The starting design was an antibody Fv, modelled against a largely helical site on a CZB domain-containing protein from Neisseriales. No experiment stands behind this account: the structures and the effects on binding were all predicted by computation.

Target sequence: MAKQTERTSRATSLRGFCEVAKVDHLLFKLRVYRVLFGLSKESADDFADHTACRLGKWYYEGEGQHYHDLPGYEQMNTPHLMLHQAVQDSLRLSQQGKRREALAAVRNMEKAGHAVLASLEKMAQAGELAATGK

Starting Fv: VH: QVQLVQSGAEVKKPGASVKVSCKASGYNFTYYLTHWVRQAPGQRPEWMGWIQPLNGGTKYSQKFQDRVNLTRDTSASTVFMELINLRFEDTAIYYCIRNDDVNPWGQGTLVTVSS VL: EIVLTQSPLSLPVTLGQPASISCRSSQDLLFYDDYDALNWFQQRPGQSPRRLIYKASNRDSGVPDRFSGSGSGTDFTLRISRVEAEDIGVYYCMQSLQSPYTFGQGTRLEIK

Co-folded model of the target and the binder:
Amino acid sequence: MAKQTERTSRATSLRGFCEVAKVDHLLFKLRVYRVLFGLSKESADDFADHTACRLGKWYYEGEGQHYHDLPGYEQMNTPHLMLHQAVQDSLRLSQQGKRREALAAVRNMEKAGHAVLASLEKMAQAGELAATGK
Amino acid sequence: QVQLVQSGAEVKKPGASVKVSCKASGYNFTYYLTHWVRQAPGQRPEWMGWIQPLNGGTKYSQKFQDRVNLTRDTSASTVFMELINLRFEDTAIYYCIRNDDVNPWGQGTLVTVSS
Amino acid sequence: EIVLTQSPLSLPVTLGQPASISCRSSQDLLFYDDYDALNWFQQRPGQSPRRLIYKASNRDSGVPDRFSGSGSGTDFTLRISRVEAEDIGVYYCMQSLQSPYTFGQGTRLEIK
Repeated sequence: MAKQTERTSRATSLRGFCEVAKVDHLLFKLRVYRVLFGLSKESADDFADHTACRLGKWYYEGEGQHYHDLPGYEQMNTPHLMLHQAVQDSLRLSQQGKRREALAAVRNMEKAGHAVLASLEKMAQAGELAATGK
Repeated sequence: QVQLVQSGAEVKKPGASVKVSCKASGYNFTYYLTHWVRQAPGQRPEWMGWIQPLNGGTKYSQKFQDRVNLTRDTSASTVFMELINLRFEDTAIYYCIRNDDVNPWGQGTLVTVSS
Repeated sequence: EIVLTQSPLSLPVTLGQPASISCRSSQDLLFYDDYDALNWFQQRPGQSPRRLIYKASNRDSGVPDRFSGSGSGTDFTLRISRVEAEDIGVYYCMQSLQSPYTFGQGTRLEIK
């Protein structure tokens, strides 16, 4: 009974974090688009790398380590890195006036972001399945 | 430019342990998981586990979790694989592999367990 | 644990002719609704494995276009359109959907 309650509580906490991380992803992308459209004075240096954002801190330093056995955890590592790299590339290339290359970086940002969302959802679902006993 | 250079071949007796090193270059070492895979003669490759060099976190295959230990030295861009209580069936080539882009593998380290 | 079953295990082939290798997975390899997490490796005699195909159908950098991958879900195929002498070796499928990552038994390609 206590172990089942603990498993259910962990699954709920994981789902909650994953939903927050998805929102963070959207807001992060919106910040990028605001810079690219000239609606923000931020530069590439104002954007955290993949270890310093909320998802990164959770993943590398925080509670995320408790979930490393779940499907989706490992698959998130590379797309998350690529997402932040594509953000850096899009902003720096845009600043250099290289519009076609900046747009290619934006497409990479969107692709990597989709993979991060997929990994988060897979991990949340896996945590929920484990809590139900199958 | 990605390069993984492993330590040299080892000959060990049953019951001993072995520690294989894997030095990374050409990429940011802390950004990627490093996997370990072994291949016994005539057998398929077998995944042993991974280490996250940034924080030292690990995941092990259930088959090996009681005998394998993965560590790293971030200042040397090096991961280590230790396998204890060696048996004859542990004779294999051990490879380190960067997560994501798995070409090239480390060159491999032959560990021979013989009495 | 996901089991991969290759067929055939031995594949003698004449130079210049096509070759096909099959891999069946004990469970669906679709990662979310994005891609199939199936990879193909080549291991030449005396060498470490080299990835040829990832995400079922994408060739790695430097892999000749005579190699192609196809399939989805649980059934996958590696094709070599015209076998060359350098293609001799063992071919493995490998799933990267979830740990423990697993390989097929291998298919030994040899010139008859």

Residues were numbered sequentially along each chain. The interface centred on target Glu74, which formed a salt bridge with heavy-chain Lys59 and hydrogen bonds with heavy-chain Trp50 and light-chain Ser99 and Tyr101. On one side, CDR-H1 rested on target His50 and Leu81, and CDR-H2 covered target Tyr60, His68 and Tyr73. On the other, CDR-L1 lay against the target helix bearing Ala118 and Lys122, while the CDR-L3 backbone hydrogen-bonded to target Gln75. Each step was compared with the parent sequence, meaning the best design up to that point.

The first step, heavy-chain Tyr32Lys + light-chain Tyr32His + light-chain Tyr35His, was predicted to be harmful. Heavy-chain Tyr32 had rested on target Leu81, light-chain Tyr32 had covered target Ala118 and Glu121, and light-chain Tyr35 had only grazed target Gln75. The variant could not be placed reliably. Smaller rings and a charged lysine may have suited these surfaces less well, but no single swap could be blamed.

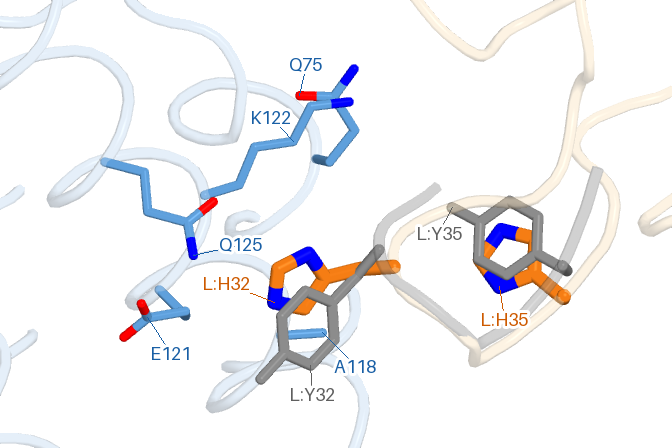
Light-chain Tyr32His + Tyr35His near target Gln75, Ala118 and Glu121, with old side chains in gray, new ones in orange and target residues in blue. Throughout, dashed lines are the polar contacts of just the one model drawn; the description keeps to bonds found in a majority of the models.

With heavy-chain Asn55Ser + heavy-chain Lys59Arg + light-chain Ser96Arg, predicted affinity decreased. Asn55 had hydrogen-bonded to the backbone of target Tyr60, Lys59 had paired with target Glu74, and the Ser96 backbone had bonded to target Gln75. Serine has less reach than asparagine and arginine is bulkier than either residue it replaced, so several polar contacts may have been disturbed, although the new binding mode was too uncertain to tell.

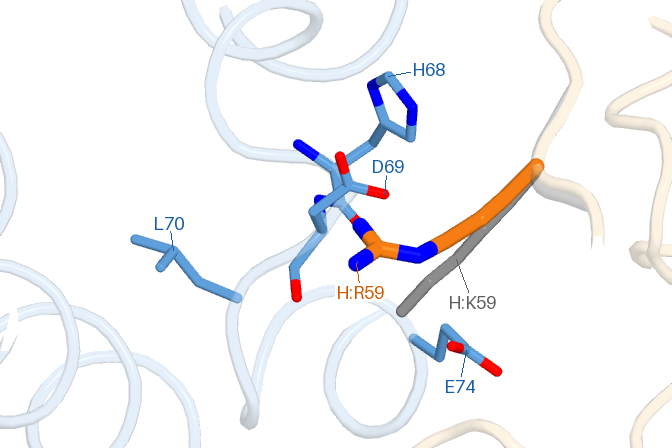
Heavy-chain Lys59Arg, overlaid on the parent pose, beside target His68, Asp69 and Glu74.

Heavy-chain Tyr31Ser underperformed in silico. The CDR-H1 tyrosine had lain against target His50 and Leu81, and the serine variant found no dependable pose. In this parent sequence, the ring may have helped to steady that edge of the interface.

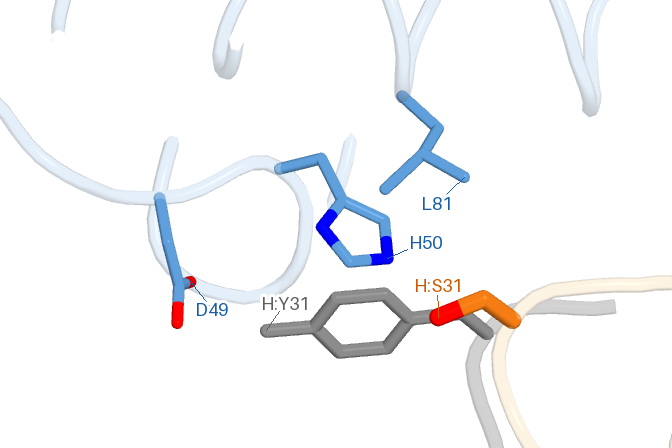
Heavy-chain Tyr31Ser near target Asp49, His50 and Leu81.

Heavy-chain Tyr31Thr was inferior by the score, and its placement was likewise unresolved. In this background, threonine's extra methyl group was apparently not enough to replace the ring's contact with target His50 and Leu81.

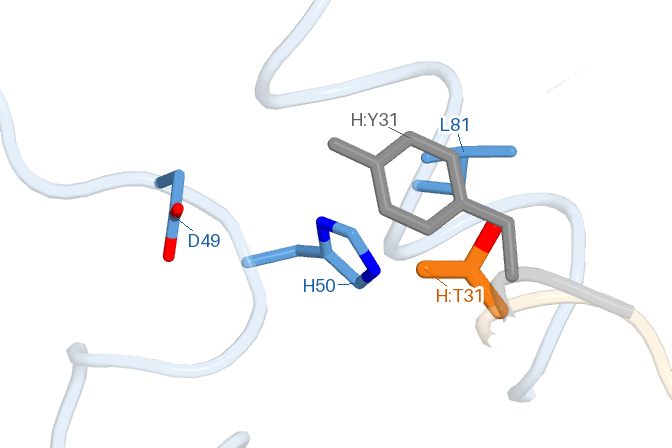
Heavy-chain Tyr31Thr beside target Asp49, His50 and Leu81.

The modelled interaction got weaker with light-chain Ser99Ala. This CDR-L3 serine had donated a hydrogen bond to target Glu74, which an alanine side chain cannot do. No trustworthy complex emerged, but since the swap removed only a hydroxyl, that group probably helped to satisfy the enclosed carboxylate.

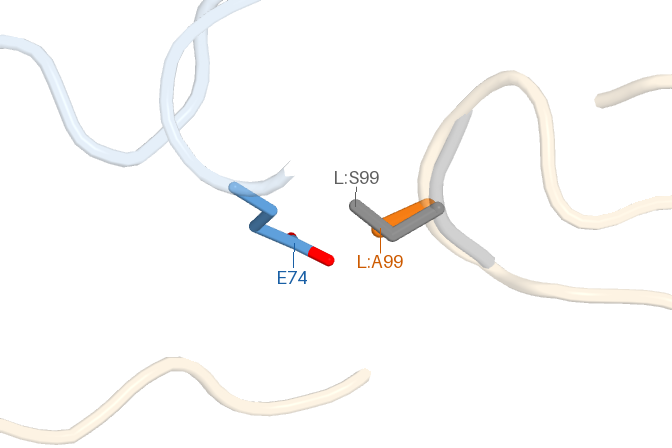
Light-chain Ser99Ala next to target Glu74.

Heavy-chain Gly57Leu increased predicted affinity by a wide margin. The CDR-H2 glycine had made no consistent contact, whereas leucine reached target His68 and Tyr73, while heavy-chain Trp50 and Lys59 gave up their packing against that histidine. A branched, nonpolar side chain seemed to fill vacant space beside the two target rings. The variant became the parent sequence.

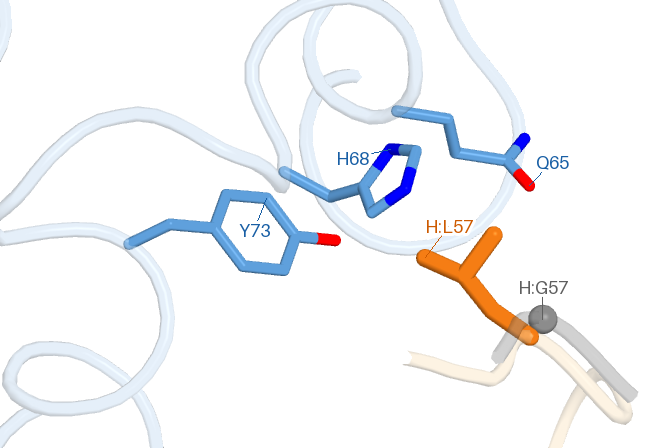
Heavy-chain Gly57Leu among target Gln65, His68 and Tyr73.

Heavy-chain Leu57Thr + light-chain Tyr32Asn + light-chain Asp34His was predicted to be very harmful. The step shortened the leucine lying on target His68 and Tyr73, removed the ring covering target Ala118, Glu121 and Gln125, and replaced an aspartate touching target His114. Lost packing on both flanks was a plausible cause, but no convincing arrangement was obtained and the swaps' effects could not be separated.

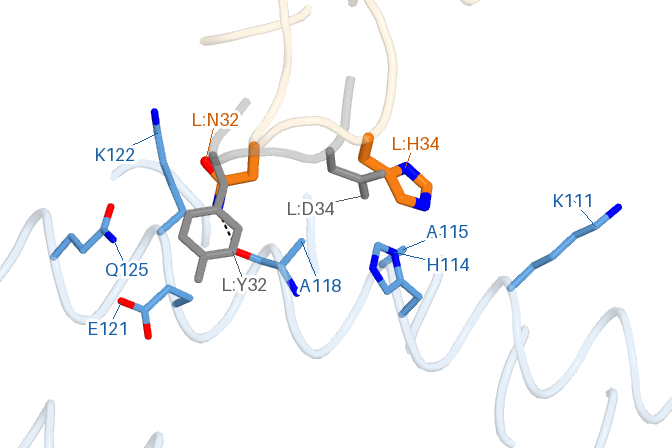
Light-chain Tyr32Asn + Asp34His facing target His114, Ala118, Glu121 and Gln125.

Heavy-chain Tyr31Ser + Trp50Glu + Asn99His was far inferior by the score. In the parent sequence, Tyr31 had touched target His50 and Leu81 and bonded through its backbone to target Asn77, Trp50 had lain on target Tyr73 and Glu74, and Asn99 in CDR-H3 had hydrogen-bonded to target Thr78. The variant had no settled pose. An acid beside target Glu74 would be expected to repel it, although that swap was not tested alone.

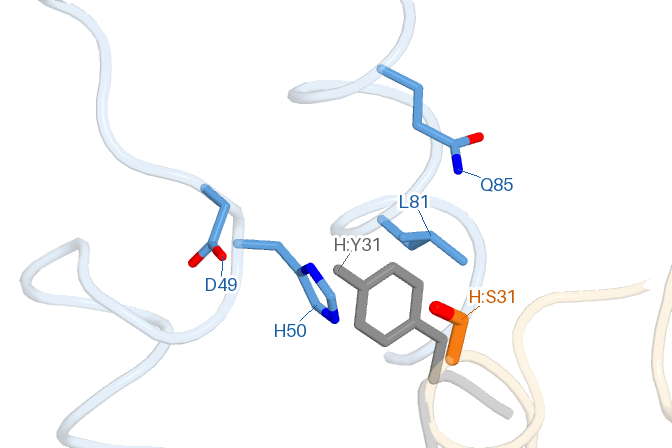
Heavy-chain Tyr31Ser, superimposed on the parent pose, near target His50, Leu81 and Gln85.

Predicted affinity decreased sharply with light-chain Tyr32Arg. The tyrosine had spread across target Ala118, Glu121 and Gln125. Arginine could in principle have paired with the glutamate, yet the complex could no longer be modelled with confidence. This patch of helix appeared to favor a broad ring over a flexible, complementary charge.

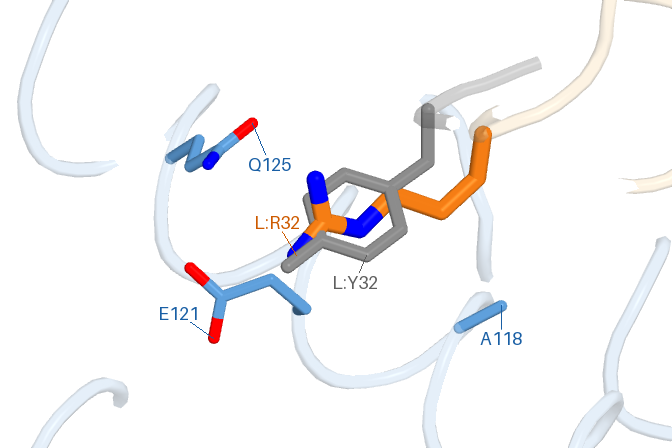
Light-chain Tyr32Arg opposite target Ala118, Glu121 and Gln125.

Heavy-chain Leu54Tyr was predicted to be helpful. Leucine had by then packed only against target Tyr60, while tyrosine also reached target Thr51 and Glu61 and hydrogen-bonded to the glutamate. A ring tipped with a hydroxyl probably suited this mixed aromatic and acidic patch. Nearby, heavy-chain Tyr31 gained contacts with target Thr51 and the Tyr60 backbone partner surface, and heavy-chain Trp50 regained target His68. Heavy-chain Leu57 lost target Tyr73, and light-chain Phe31 lost target Gly72. The swap was carried forward alongside Leu57.

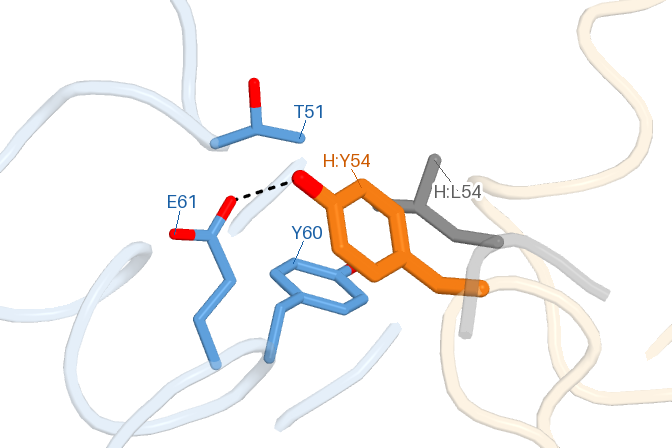
Heavy-chain Leu54Tyr against target Thr51, Tyr60 and Glu61.

Light-chain Ser96Asp was predicted to be harmless, but brought no gain. Serine had been only marginally in touch with target Gln75, and aspartate hydrogen-bonded to it through the backbone, an interaction that needs no particular side chain. The parent sequence was retained.

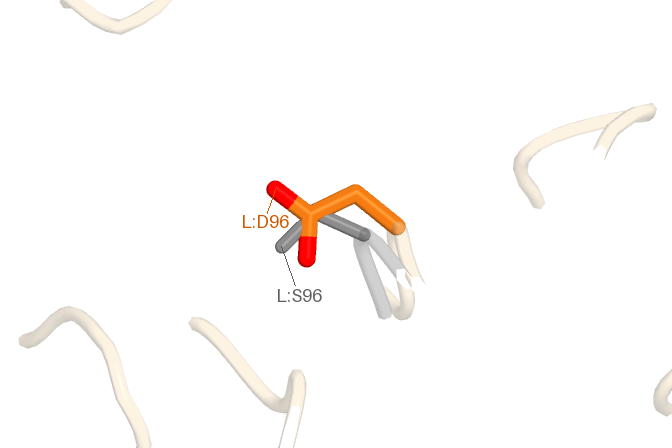
Light-chain Ser96Asp, with no target residue near enough to be drawn.

On introducing heavy-chain Asn55Tyr, the modelled interaction got much weaker. Asparagine had bonded to the backbone of target Tyr60 and touched target Gln65, and the tyrosine variant lacked a reliable pose. A compact amide can meet a main-chain group at close range, whereas a long, rigid ring probably could not fit there in the same way.

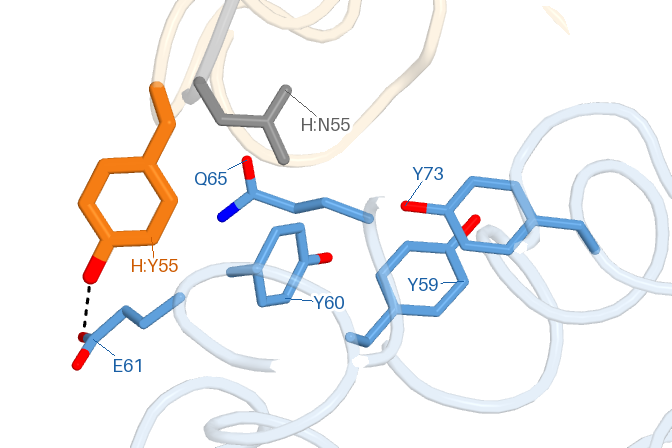
Heavy-chain Asn55Tyr near target Tyr60, Glu61 and Gln65.

Heavy-chain Leu57Tyr underperformed badly in silico. Tyrosine touched target Gln65 and His68 just as leucine had, although heavy-chain Gln52 lost its packing on target Tyr73. The contacts did little to explain so large a drop. Possibly a space that accommodated leucine was too tight for a ring.

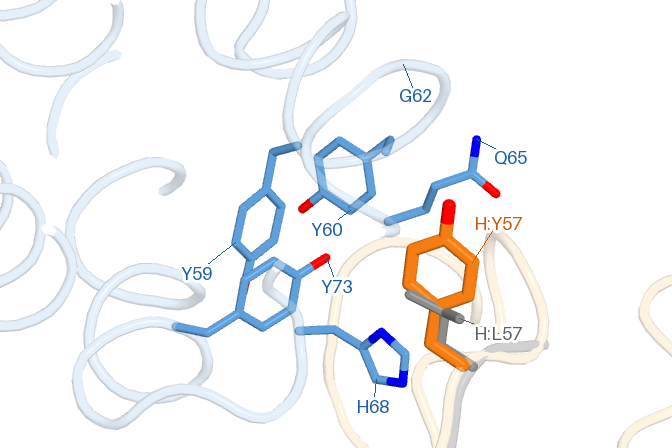
Heavy-chain Leu57Tyr beside target Gln65, His68 and Tyr73.

Heavy-chain Tyr31Asn left predicted affinity about unchanged. Asparagine gave up the ring's packing on target His50 and Thr51 and the backbone bond to target Tyr60, but hydrogen-bonded to His50 and kept the contacts with target Asn77 and Leu81. Heavy-chain Asp100 also gained a hydrogen bond to target Thr78. In this background, polar contacts seemed to offset the missing ring, and the swap was not adopted.

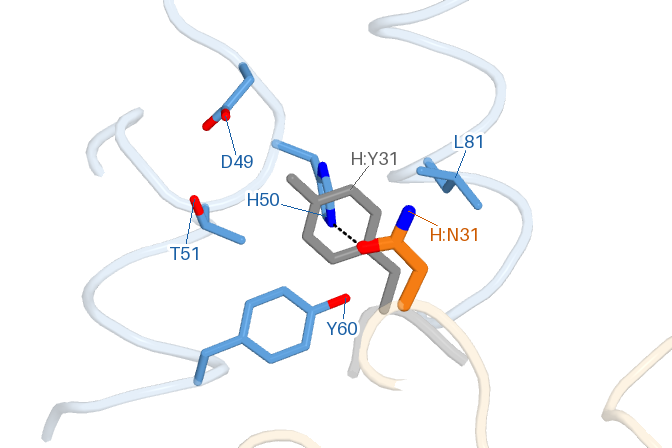
Heavy-chain Tyr31Asn near target His50, Thr51, Tyr60 and Leu81.

Heavy-chain Tyr31Ser + heavy-chain Val102Asp + light-chain Asp60Val outperformed the parent sequence in silico. Serine hydrogen-bonded to target His50 and kept the Leu81 packing and the backbone bond to Asn77, while letting go of target Thr51 and Tyr60. The other two positions, in CDR-H3 and CDR-L2, had no consistent target contact before or after. Heavy-chain Gln52 gained a hydrogen bond to target Asn77 as heavy-chain Leu33 and Asn99 lost theirs, and the Asn99 backbone bonded to target Thr78. Light-chain Phe31 regained target Gly72, and heavy-chain Trp50 left target His68.

Because Tyr31Ser alone had been predicted to be harmful in the starting design, its effect may have depended on the remodelled CDR-H2 or on the accompanying swaps. None of the three could be credited individually, and all were carried forward.

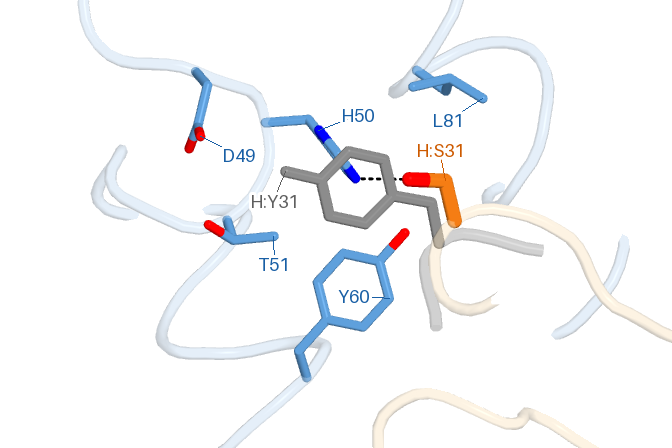
Heavy-chain Tyr31Ser alongside target His50, Thr51, Tyr60 and Leu81.

Heavy-chain Tyr54Trp caused a large decrease in predicted affinity. Tryptophan lay on target Tyr59 and Tyr60, abandoning target Thr51 and the hydrogen bond to Glu61. Heavy-chain Trp50 lost target Tyr73, and heavy-chain Gln52 lost target Tyr60 and Asn77. New contacts from heavy-chain Ser31 and Leu33 did not compensate. The wider ring, lacking a hydroxyl, seemed to unsettle the neighboring loop contacts.

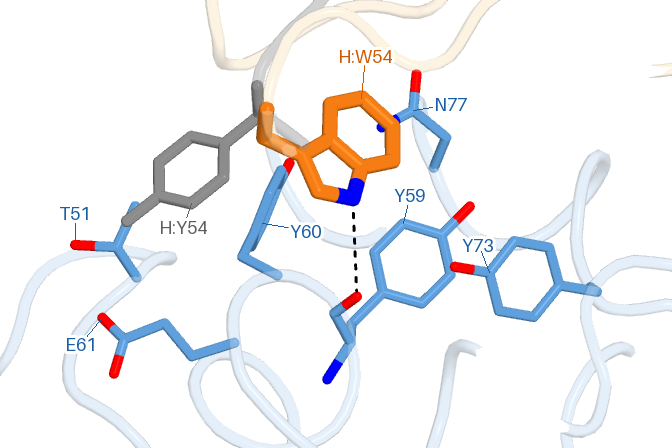
Heavy-chain Tyr54Trp near target Thr51, Tyr59, Tyr60 and Glu61.

Light-chain Ser96Asp, applied to the updated parent sequence, was level with it by the score. A glancing contact with target Gln75 again became a backbone hydrogen bond, suggesting that the side chain itself mattered little. The swap was not kept.

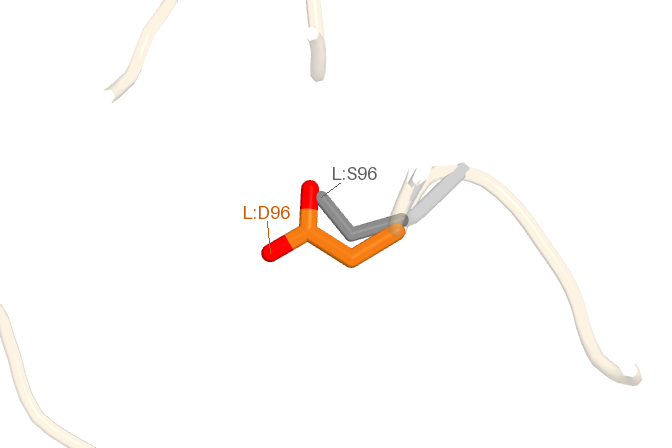
Light-chain Ser96Asp in the updated parent sequence, with no target residue within drawing range.

The best design overall carried heavy-chain Tyr31Ser + Leu54Tyr + Gly57Leu + Val102Asp and light-chain Asp60Val. It was far superior to the starting design by the score, and its interface was predicted with confidence.

Final Fv: VH: QVQLVQSGAEVKKPGASVKVSCKASGYNFTSYLTHWVRQAPGQRPEWMGWIQPYNGLTKYSQKFQDRVNLTRDTSASTVFMELINLRFEDTAIYYCIRNDDDNPWGQGTLVTVSS VL: EIVLTQSPLSLPVTLGQPASISCRSSQDLLFYDDYDALNWFQQRPGQSPRRLIYKASNRVSGVPDRFSGSGSGTDFTLRISRVEAEDIGVYYCMQSLQSPYTFGQGTRLEIK

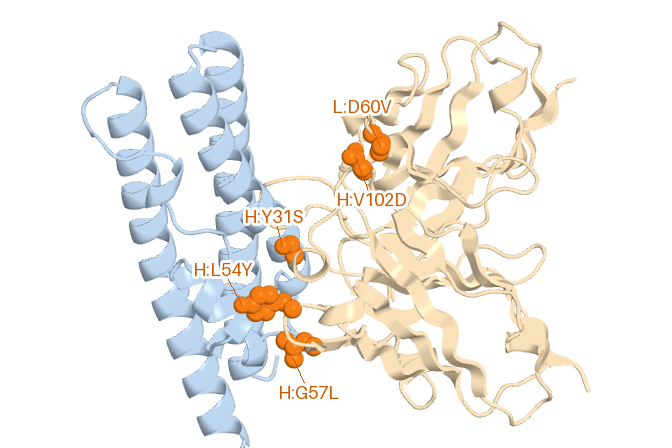
The whole final complex, with the target in pale blue, the binder in pale orange and side chains differing from the start as orange spheres.

For this target, the predictions favored surrounding Glu74 with a positive charge and hydrogen-bond donors, supplied by heavy-chain Lys59 and Trp50 and light-chain Tyr101. Light-chain Ser99 also seemed worth preserving, although its bond was not among the final contacts. The clearest predicted gains came from CDR-H2: a medium-sized aliphatic residue at heavy-chain 57 against target Gln65 and His68, and a tyrosine at heavy-chain 54 that could cover target Tyr60 and bond to Glu61. Between them, the models favored a compact amide at heavy-chain 55 facing the target backbone.

On the flanks, the predictions favored keeping light-chain Phe31 and Tyr32 as aromatic cover for the helix around target Ala118, with heavy-chain Gln52 and Asn99 serving as polar partners for target Asn77 and Thr78. Heavy-chain 31 accepted a small polar residue bonding to target His50 only in the later backgrounds, and light-chain 96 tolerated serine or aspartate. The predictions argued against tryptophan at heavy-chain 54, tyrosine at heavy-chain 55 or 57, arginine in place of light-chain Tyr32, and the removal of donors around target Glu74.